# Side-chain swaps in a nanobody against sensory rhodopsin transducer

The target, sensory rhodopsin transducer: MRPRSAGVGATTWVVADGYIPPRSSGPEPEMTSHDSICMLNAGDTGARVLVRVYFTDREPAGPFVLSIPARRAFHQRINDLHDPERIPVGTDYCLVVTSDVPIVVQHTRLDSRQEANALMSTIAFPVSPQELPGFPPGLSRG

The starting nanobody binder, numbered sequentially along its chain: QVQLVESGGGLVQVGGSLRLSCVVSGSISDALADGWYRQAPGKRREMVADIILDGLQNYAGSVKGRFTISRDNAKKTSYLQMNNVKPEDTGVYYCRLIDSPSYWGQGTQVTVSS

Predicted structure:
Amino acid sequence: MRPRSAGVGATTWVVADGYIPPRSSGPEPEMTSHDSICMLNAGDTGARVLVRVYFTDREPAGPFVLSIPARRAFHQRINDLHDPERIPVGTDYCLVVTSDVPIVVQHTRLDSRQEANALMSTIAFPVSPQELPGFPPGLSRG
Amino acid sequence: QVQLVESGGGLVQVGGSLRLSCVVSGSISDALADGWYRQAPGKRREMVADIILDGLQNYAGSVKGRFTISRDNAKKTSYLQMNNVKPEDTGVYYCRLIDSPSYWGQGTQVTVSS
Repeated sequence: MRPRSAGVGATTWVVADGYIPPRSSGPEPEMTSHDSICMLNAGDTGARVLVRVYFTDREPAGPFVLSIPARRAFHQRINDLHDPERIPVGTDYCLVVTSDVPIVVQHTRLDSRQEANALMSTIAFPVSPQELPGFPPGLSRG
Repeated sequence: QVQLVESGGGLVQVGGSLRLSCVVSGSISDALADGWYRQAPGKRREMVADIILDGLQNYAGSVKGRFTISRDNAKKTSYLQMNNVKPEDTGVYYCRLIDSPSYWGQGTQVTVSS
């Protein structure tokens, strides 16, 4: 049970799964294999969202910036992230999503490598910002 | 038009210190975050440090405890304090104004000598 807050959801979410299947079948782009985050901003202030991608064998990528208008849904294929770099297909990763206002985050994957498609989804795991690795010690401001 | 200019690079001895600065000029509202990246010859550009949202700081594992990112909003300047530098810290350092789209500086060379 959480204390009452100013909005629906949380400002930090983690997904301990990530993978873009490297092949697809069926019409593009609808049936292109993809990994996605799906977000809801139910509040009255636009959300500025940062995504950081953690890999098994190298330093994380990002952050990637997304904007969700007030009172809107936003679906982002991880395949389509490109600033500062593209996320490789066929590679395991995990996600950390941070937002300047509360949002709700879900993860979904379409795997269309076979005619009988596979879909999976899960709600992301909300955490407080202080639980993230690298939460700053008391640094001076310059 | 937004421009980022890095300064403070140069030659530094192993174990020494260096402070990089990135001044933002031009017409921009508050940026979402500031970041520093580096690229050694023949390697991909990697994140070194960033400061996001409400001042949440993140560091690459190889620099944690040695480097500190900070920001002076009045001067529109991001800083990277590099302490106890090592040979693997050699490379071109770029500042990034993390937004959509991001803005990148032209880079400043840091060379760590033994």

All structures and outcomes described here are computed predictions, not measurements, and real binding may differ.

Trial 1. The variant with Q57->E and S102->Q will presumably bind more weakly than the running best, the starting design. Binder position 57 trades packing against target L139 for a backbone hydrogen bond with target G134. Binder Q102 meets target V65 but gives up serine's hydrogen bonds to target D83, and binder R96 loses its salt bridge there too. Those losses may explain the decline, though the swaps come together.

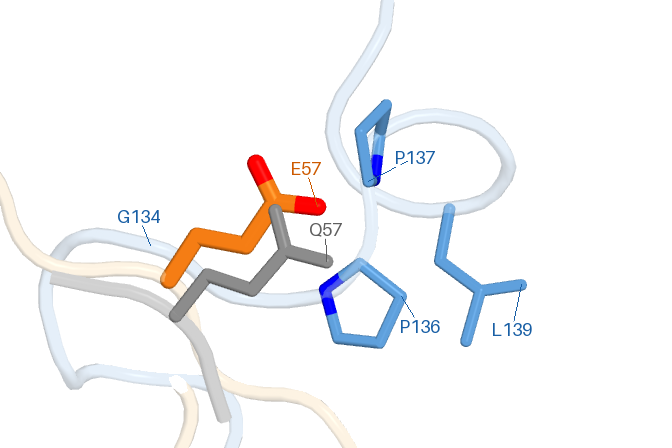
Q57->E near target G134 and L139, with the old side chain gray, the new one orange and target residues blue. Throughout, dashed lines are the polar contacts of just the one model drawn; the text follows the consensus of the predictions, so the two can differ.

Trial 2. Following Q57->I, predicted binding is essentially unaltered, and the starting design stays. This CDR2 position again exchanges target L139 for the backbone bond with target G134, which needs no particular side chain. Since the exchange appears harmless here, suspicion for the previous decline leans toward S102->Q.

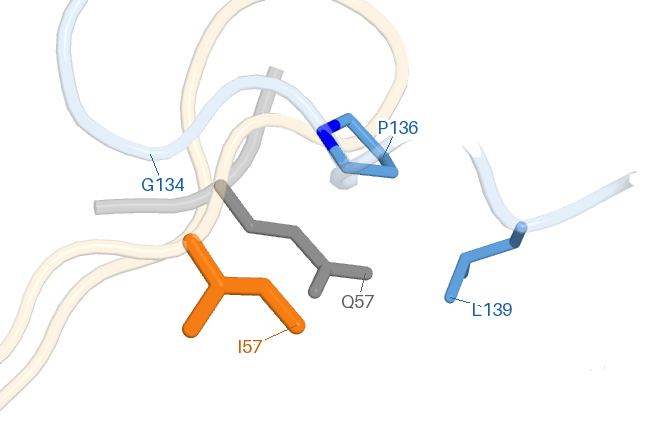
Q57->I beside target G134, P136 and L139.

Trial 3. Under A31->S, modelled binding is improved, and the swap is carried forward. The CDR1 alanine only grazes target R48, and serine has no lasting partner. Elsewhere, binder I98 replaces D30 in making a backbone hydrogen bond to target R48, binder L32 leaves that arginine, and binder L56 reaches target G134. No direct contact explains the gain.

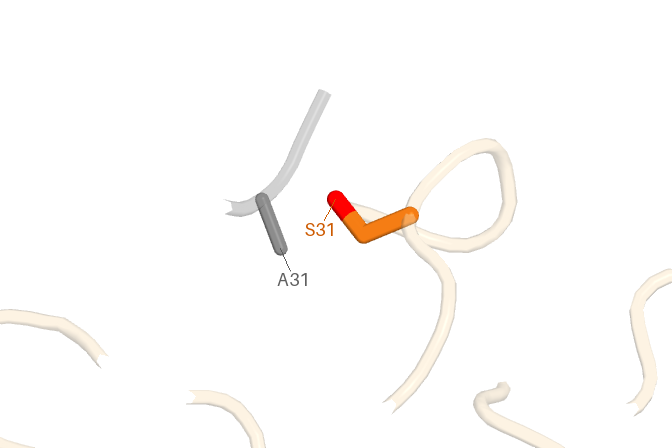
A31->S, with the old binder overlaid on the new pose and no target residue near enough to draw.

Trial 4. In predicted binding, S102->I makes the binder far inferior to the running best. The CDR3 serine hydrogen bonds to target D83 through both backbone and side chain, whereas the variant cannot be placed reliably on the target. A bulky, nonpolar group probably suits that carboxylate poorly.

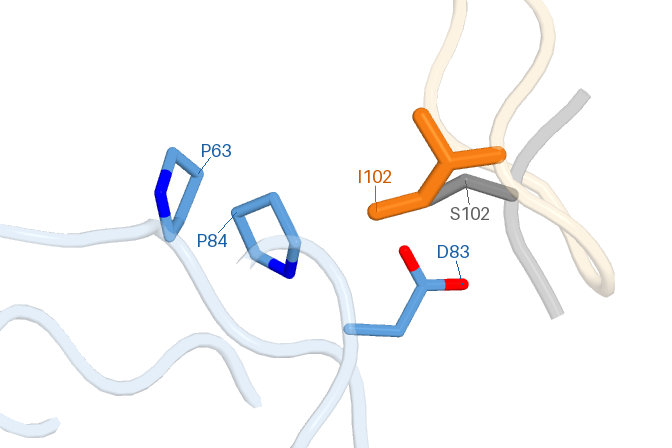
S102->I with target P63, D83 and P84.

Trial 5. With D99->L and S100->G in CDR3, the binder is expected to bind less readily. Binder position 99, previously only skimming the target, gains a backbone hydrogen bond to target R48, while glycine loses most of serine's packing against target V65. Binder D30 and L32 regain contacts, but binder I98 loses target R48 and P63, and binder S102 loses its backbone bond to target D83. Neither swap can be blamed alone.

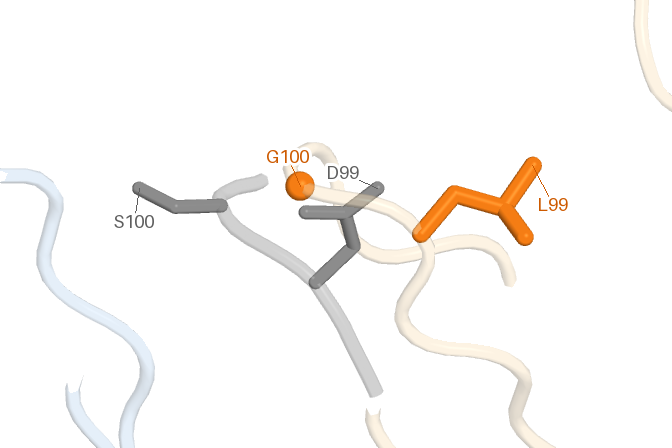
D99->L and S100->G, with the old binder superimposed on the new pose and no target residue within drawing range.

Trial 6. Here L56->T is examined. Computed binding is about the same, so leucine stays. In CDR2 it lies against target L132, G134 and F135, while the smaller threonine holds no consistent contact. The binder shifts and its L32 settles against target R48, L50 and V65, perhaps compensating.

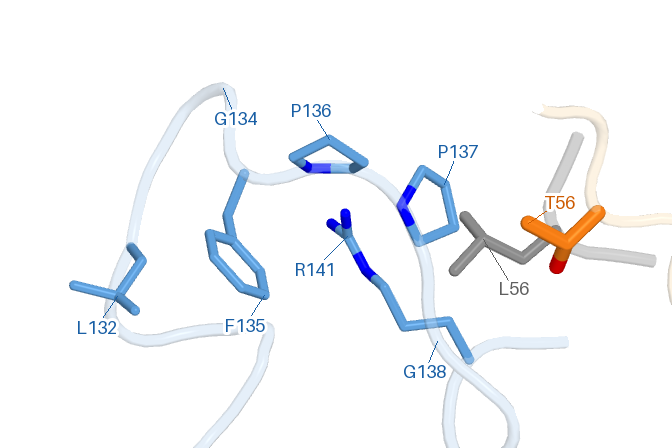
L56->T by target L132, G134 and F135.

Trial 7. The L53->W variant will presumably bind on par with the running best, and is not kept. The CDR2 leucine rests on target T98, whereas tryptophan spreads across target R48, L50, S99 and D100. Binder L56 meanwhile loses target L132, and binder I98 its bond to target R48. A broader footprint at one position need not help overall.

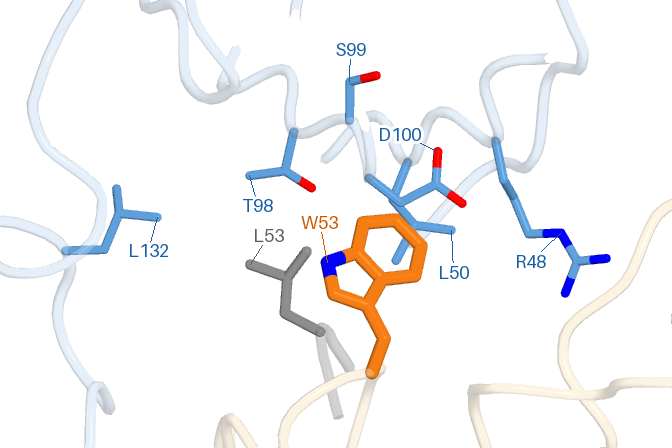
L53->W among target R48, L50, T98, S99 and D100.

Trial 8. Following I52->V and S102->G, predicted binding is reduced. The CDR2 valine still meets target L50, as isoleucine does. Binder G102 retains the backbone hydrogen bond to target D83 but has no hydroxyl to offer. Although binder W104 gains a bond to that aspartate, the missing hydroxyl is a plausible cost, as is the shorter side chain at binder position 52.

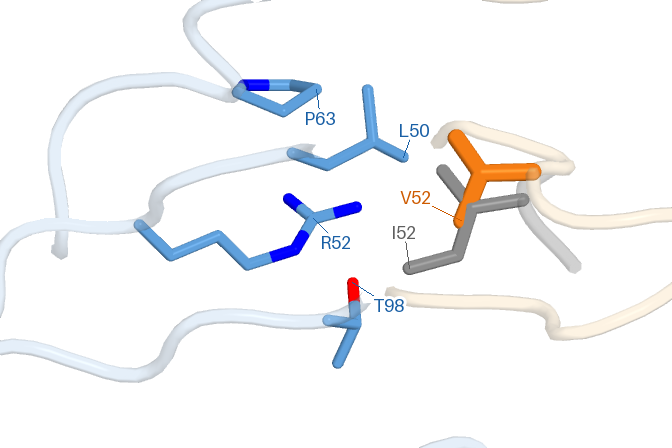
I52->V with target L50, R52, P63 and T98.

Trial 9. Under L53->D, modelled binding is preserved, and the running best is unchanged. In place of leucine's contact with target T98, aspartate forms a salt bridge with target R48 and hydrogen bonds with target S140. The binder moves, pulling its L56 off target L132, G134 and F135, so polar gains may simply offset lost packing.

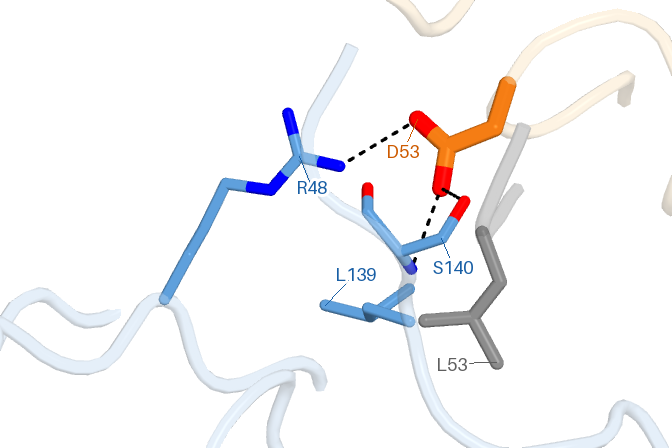
L53->D with target R48, L139 and S140, the old binder overlaid on the new pose.

Trial 10. In terms of binding, N58->D presumably makes the binder inferior to the running best. This CDR2 position keeps its packing against target R52 and adds a salt bridge, but binder L56 loses target L132 and G134, and binder I98 its bond to target R48. Binder D50 already pairs with target R52, so another carboxylate may not repay the cost of shedding water.

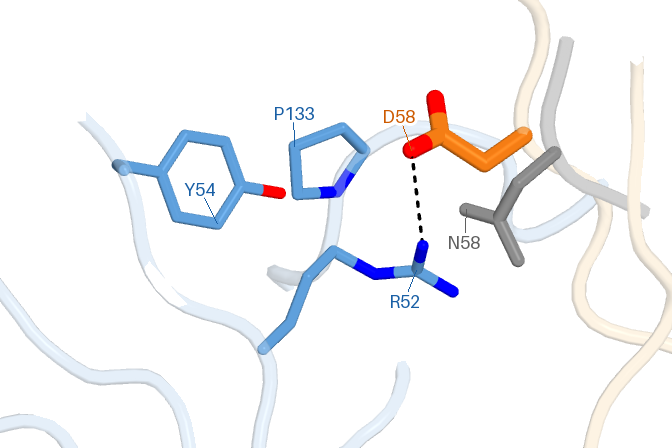
N58->D beside target R52, Y54 and P133.

Trial 11. Carrying S100->D, the binder is expected to bind far less readily. Serine sits against target V65, while aspartate only brushes target V65 and S67. The binder repositions, and its framework Y37 loses a hydrogen bond to the backbone of target G62. An unpaired charge beside a nonpolar valine may be the trouble.

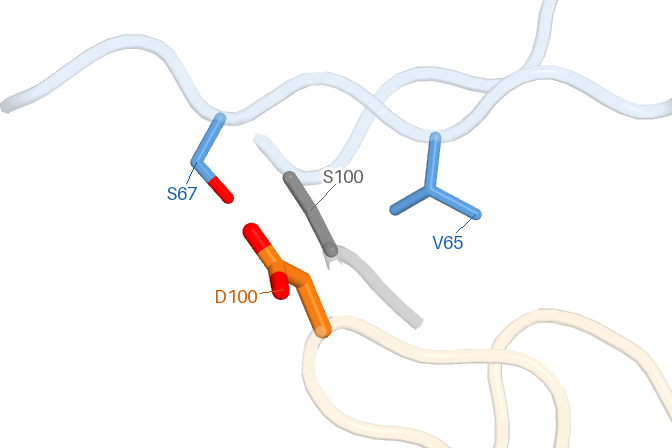
S100->D near target V65 and S67.

Trial 12. Here D50->E and I98->Q are examined. Computed binding is greatly diminished. In the running best, binder D50 forms a salt bridge with target R52, and binder I98 lies against target P63 and V65. The variant has no dependable placement, so either lengthening the acid or making a nonpolar contact polar could be responsible.

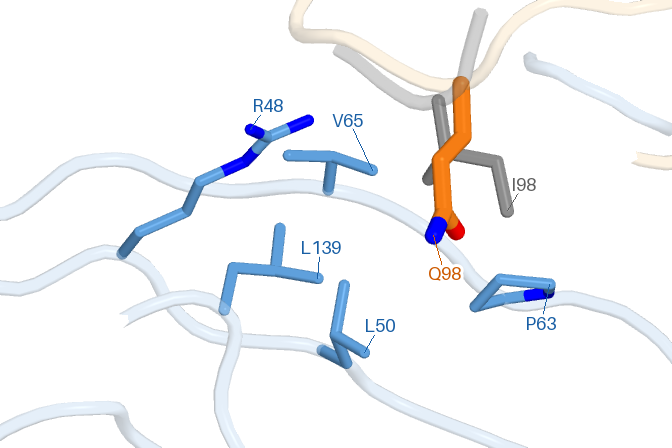
I98->Q with target R48, L50, P63 and V65.

Trial 13. The variant with D34->N and L56->R will presumably bind about as well as the running best, which stays. Binder position 34 in CDR1 gives up only a glancing contact with target R48. Binder R56 keeps leucine's contacts with target L132 and G134, drops F135, and hydrogen bonds to the backbone of target P129. Arginine's long carbon stem may partly stand in for leucine.

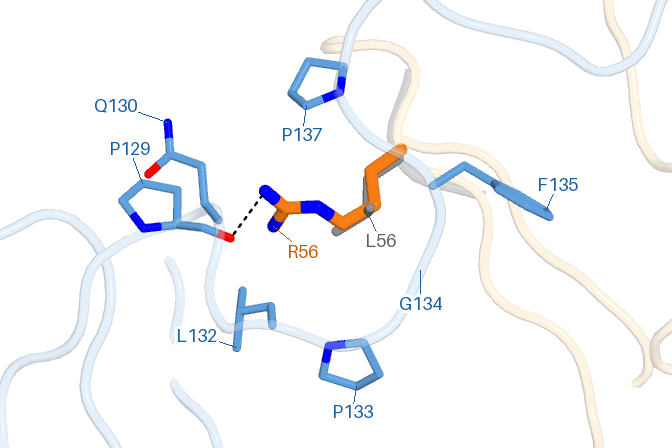
L56->R alongside target P129, L132, G134 and F135.

Trial 14. Following S100->N and P101->V, predicted binding is enhanced, and both CDR3 swaps are carried forward. Asparagine replaces serine's packing against target V65 with light contact to target R48, V65 and S67. Valine grazes target V65, where proline grazes target D83. Binder D30 regains its backbone bond to target R48, and binder L32 returns to target R48 and L50, while binder I98 and S102 lose backbone bonds. Trial 5 shows the same rearrangement with the opposite outcome, so these contacts do not explain the gain.

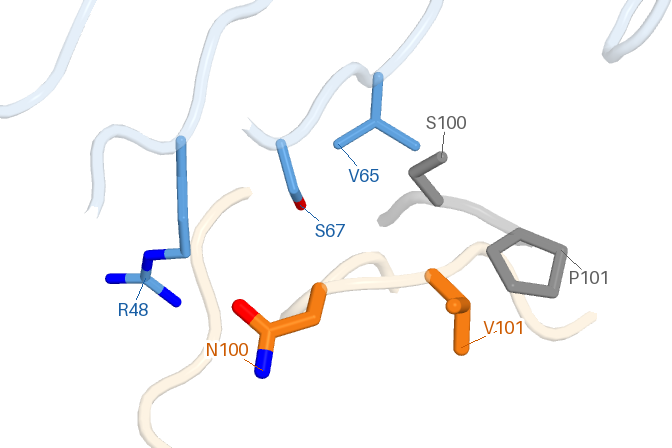
S100->N and P101->V near target R48, V65 and S67, with the old binder overlaid on the new pose.

Trial 15. Under Y59->F and R96->Q, modelled binding is severely impaired. Binder position 59 loses only a faint contact with target E59. In CDR3, however, R96 forms a salt bridge with target D83, hydrogen bonds to the backbones of target P63 and D83, and leans on target P84. Glutamine merely skims target P63, and binder S102 also loses its bond to target D83. Removing the arginine is the likelier cause, though it is not tested alone.

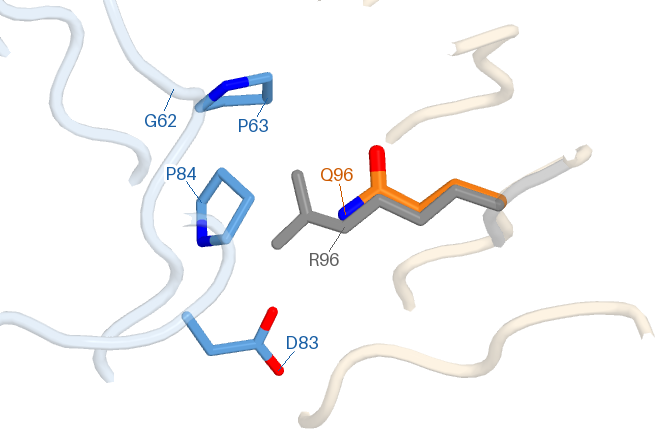
R96->Q with target G62, P63, D83 and P84.

Trial 16. In predicted binding, D54->Y makes the binder superior to the running best, and the swap is kept. The CDR2 aspartate hardly reaches target L139. Tyrosine nestles against target T11, T98 and P129 and hydrogen bonds to the backbone of target S99, while binder L53 gains target L50 and S99. A ring tipped with a hydroxyl appears to suit this partly polar patch.

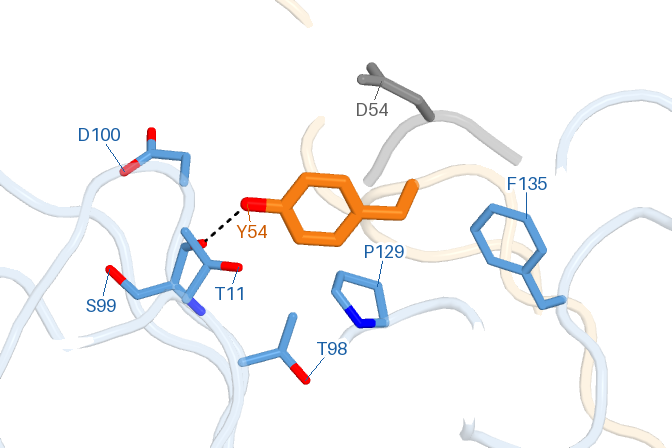
D54->Y among target T11, T98, S99 and P129.

Trial 17. With I52->V and I98->R, the binder is expected to bind far less readily. Both binder isoleucines touch target L50 in the running best, and I98 also touches target V65. The variant yields no trustworthy arrangement. A long, charged arginine probably fits this nonpolar patch badly, but I52->V also appears in the decline of trial 8 and cannot be cleared.

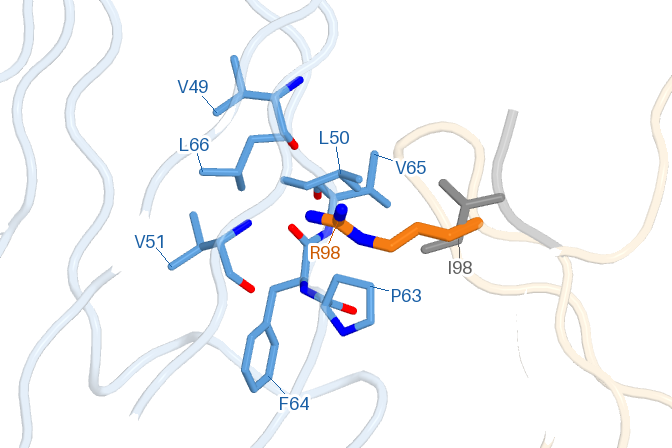
I98->R near target L50, P63 and V65, with the variant overlaid on the earlier design's pose.

The best design overall comes from trial 16. It carries A31->S, D54->Y, S100->N and P101->V, has a confidently modelled interface, and is predicted to bind far better than the start.

Its sequence: QVQLVESGGGLVQVGGSLRLSCVVSGSISDSLADGWYRQAPGKRREMVADIILYGLQNYAGSVKGRFTISRDNAKKTSYLQMNNVKPEDTGVYYCRLIDNVSYWGQGTQVTVSS

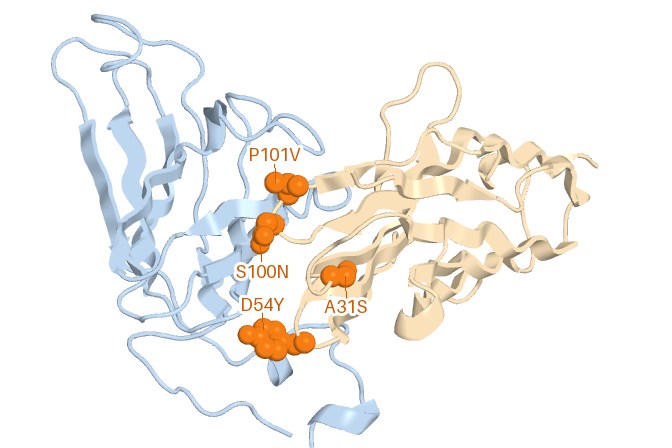
The final complex, with the target pale blue, the binder pale orange and side chains that differ from the start as orange spheres.

The predictions favor a binder that pairs with the target's charges and covers its nonpolar strand residues. Target D83 appears to want arginine at binder position 96 and a small hydroxyl at 102, supported by binder W104. Target R52 pairs with binder D50, with neutral asparagine preferred at binder position 58. Isoleucines at binder positions 52 and 98 cover target L50 and V65. The evidence for binder positions 50, 52, 96 and 98 comes from contacts and paired swaps, so their individual needs remain inferences.

Around this core, the predictions favor tyrosine at binder position 54, serine at 31, and asparagine with valine at 100 and 101, although only the tyrosine has a clear structural explanation. Binder positions 53, 56 and 57 tolerate varied chemistry without evident gain. The predictions argue against an acid at binder position 58 or 100, a bulky residue at 102 and, more tentatively, a polar or charged residue at 98 or the loss of arginine at 96.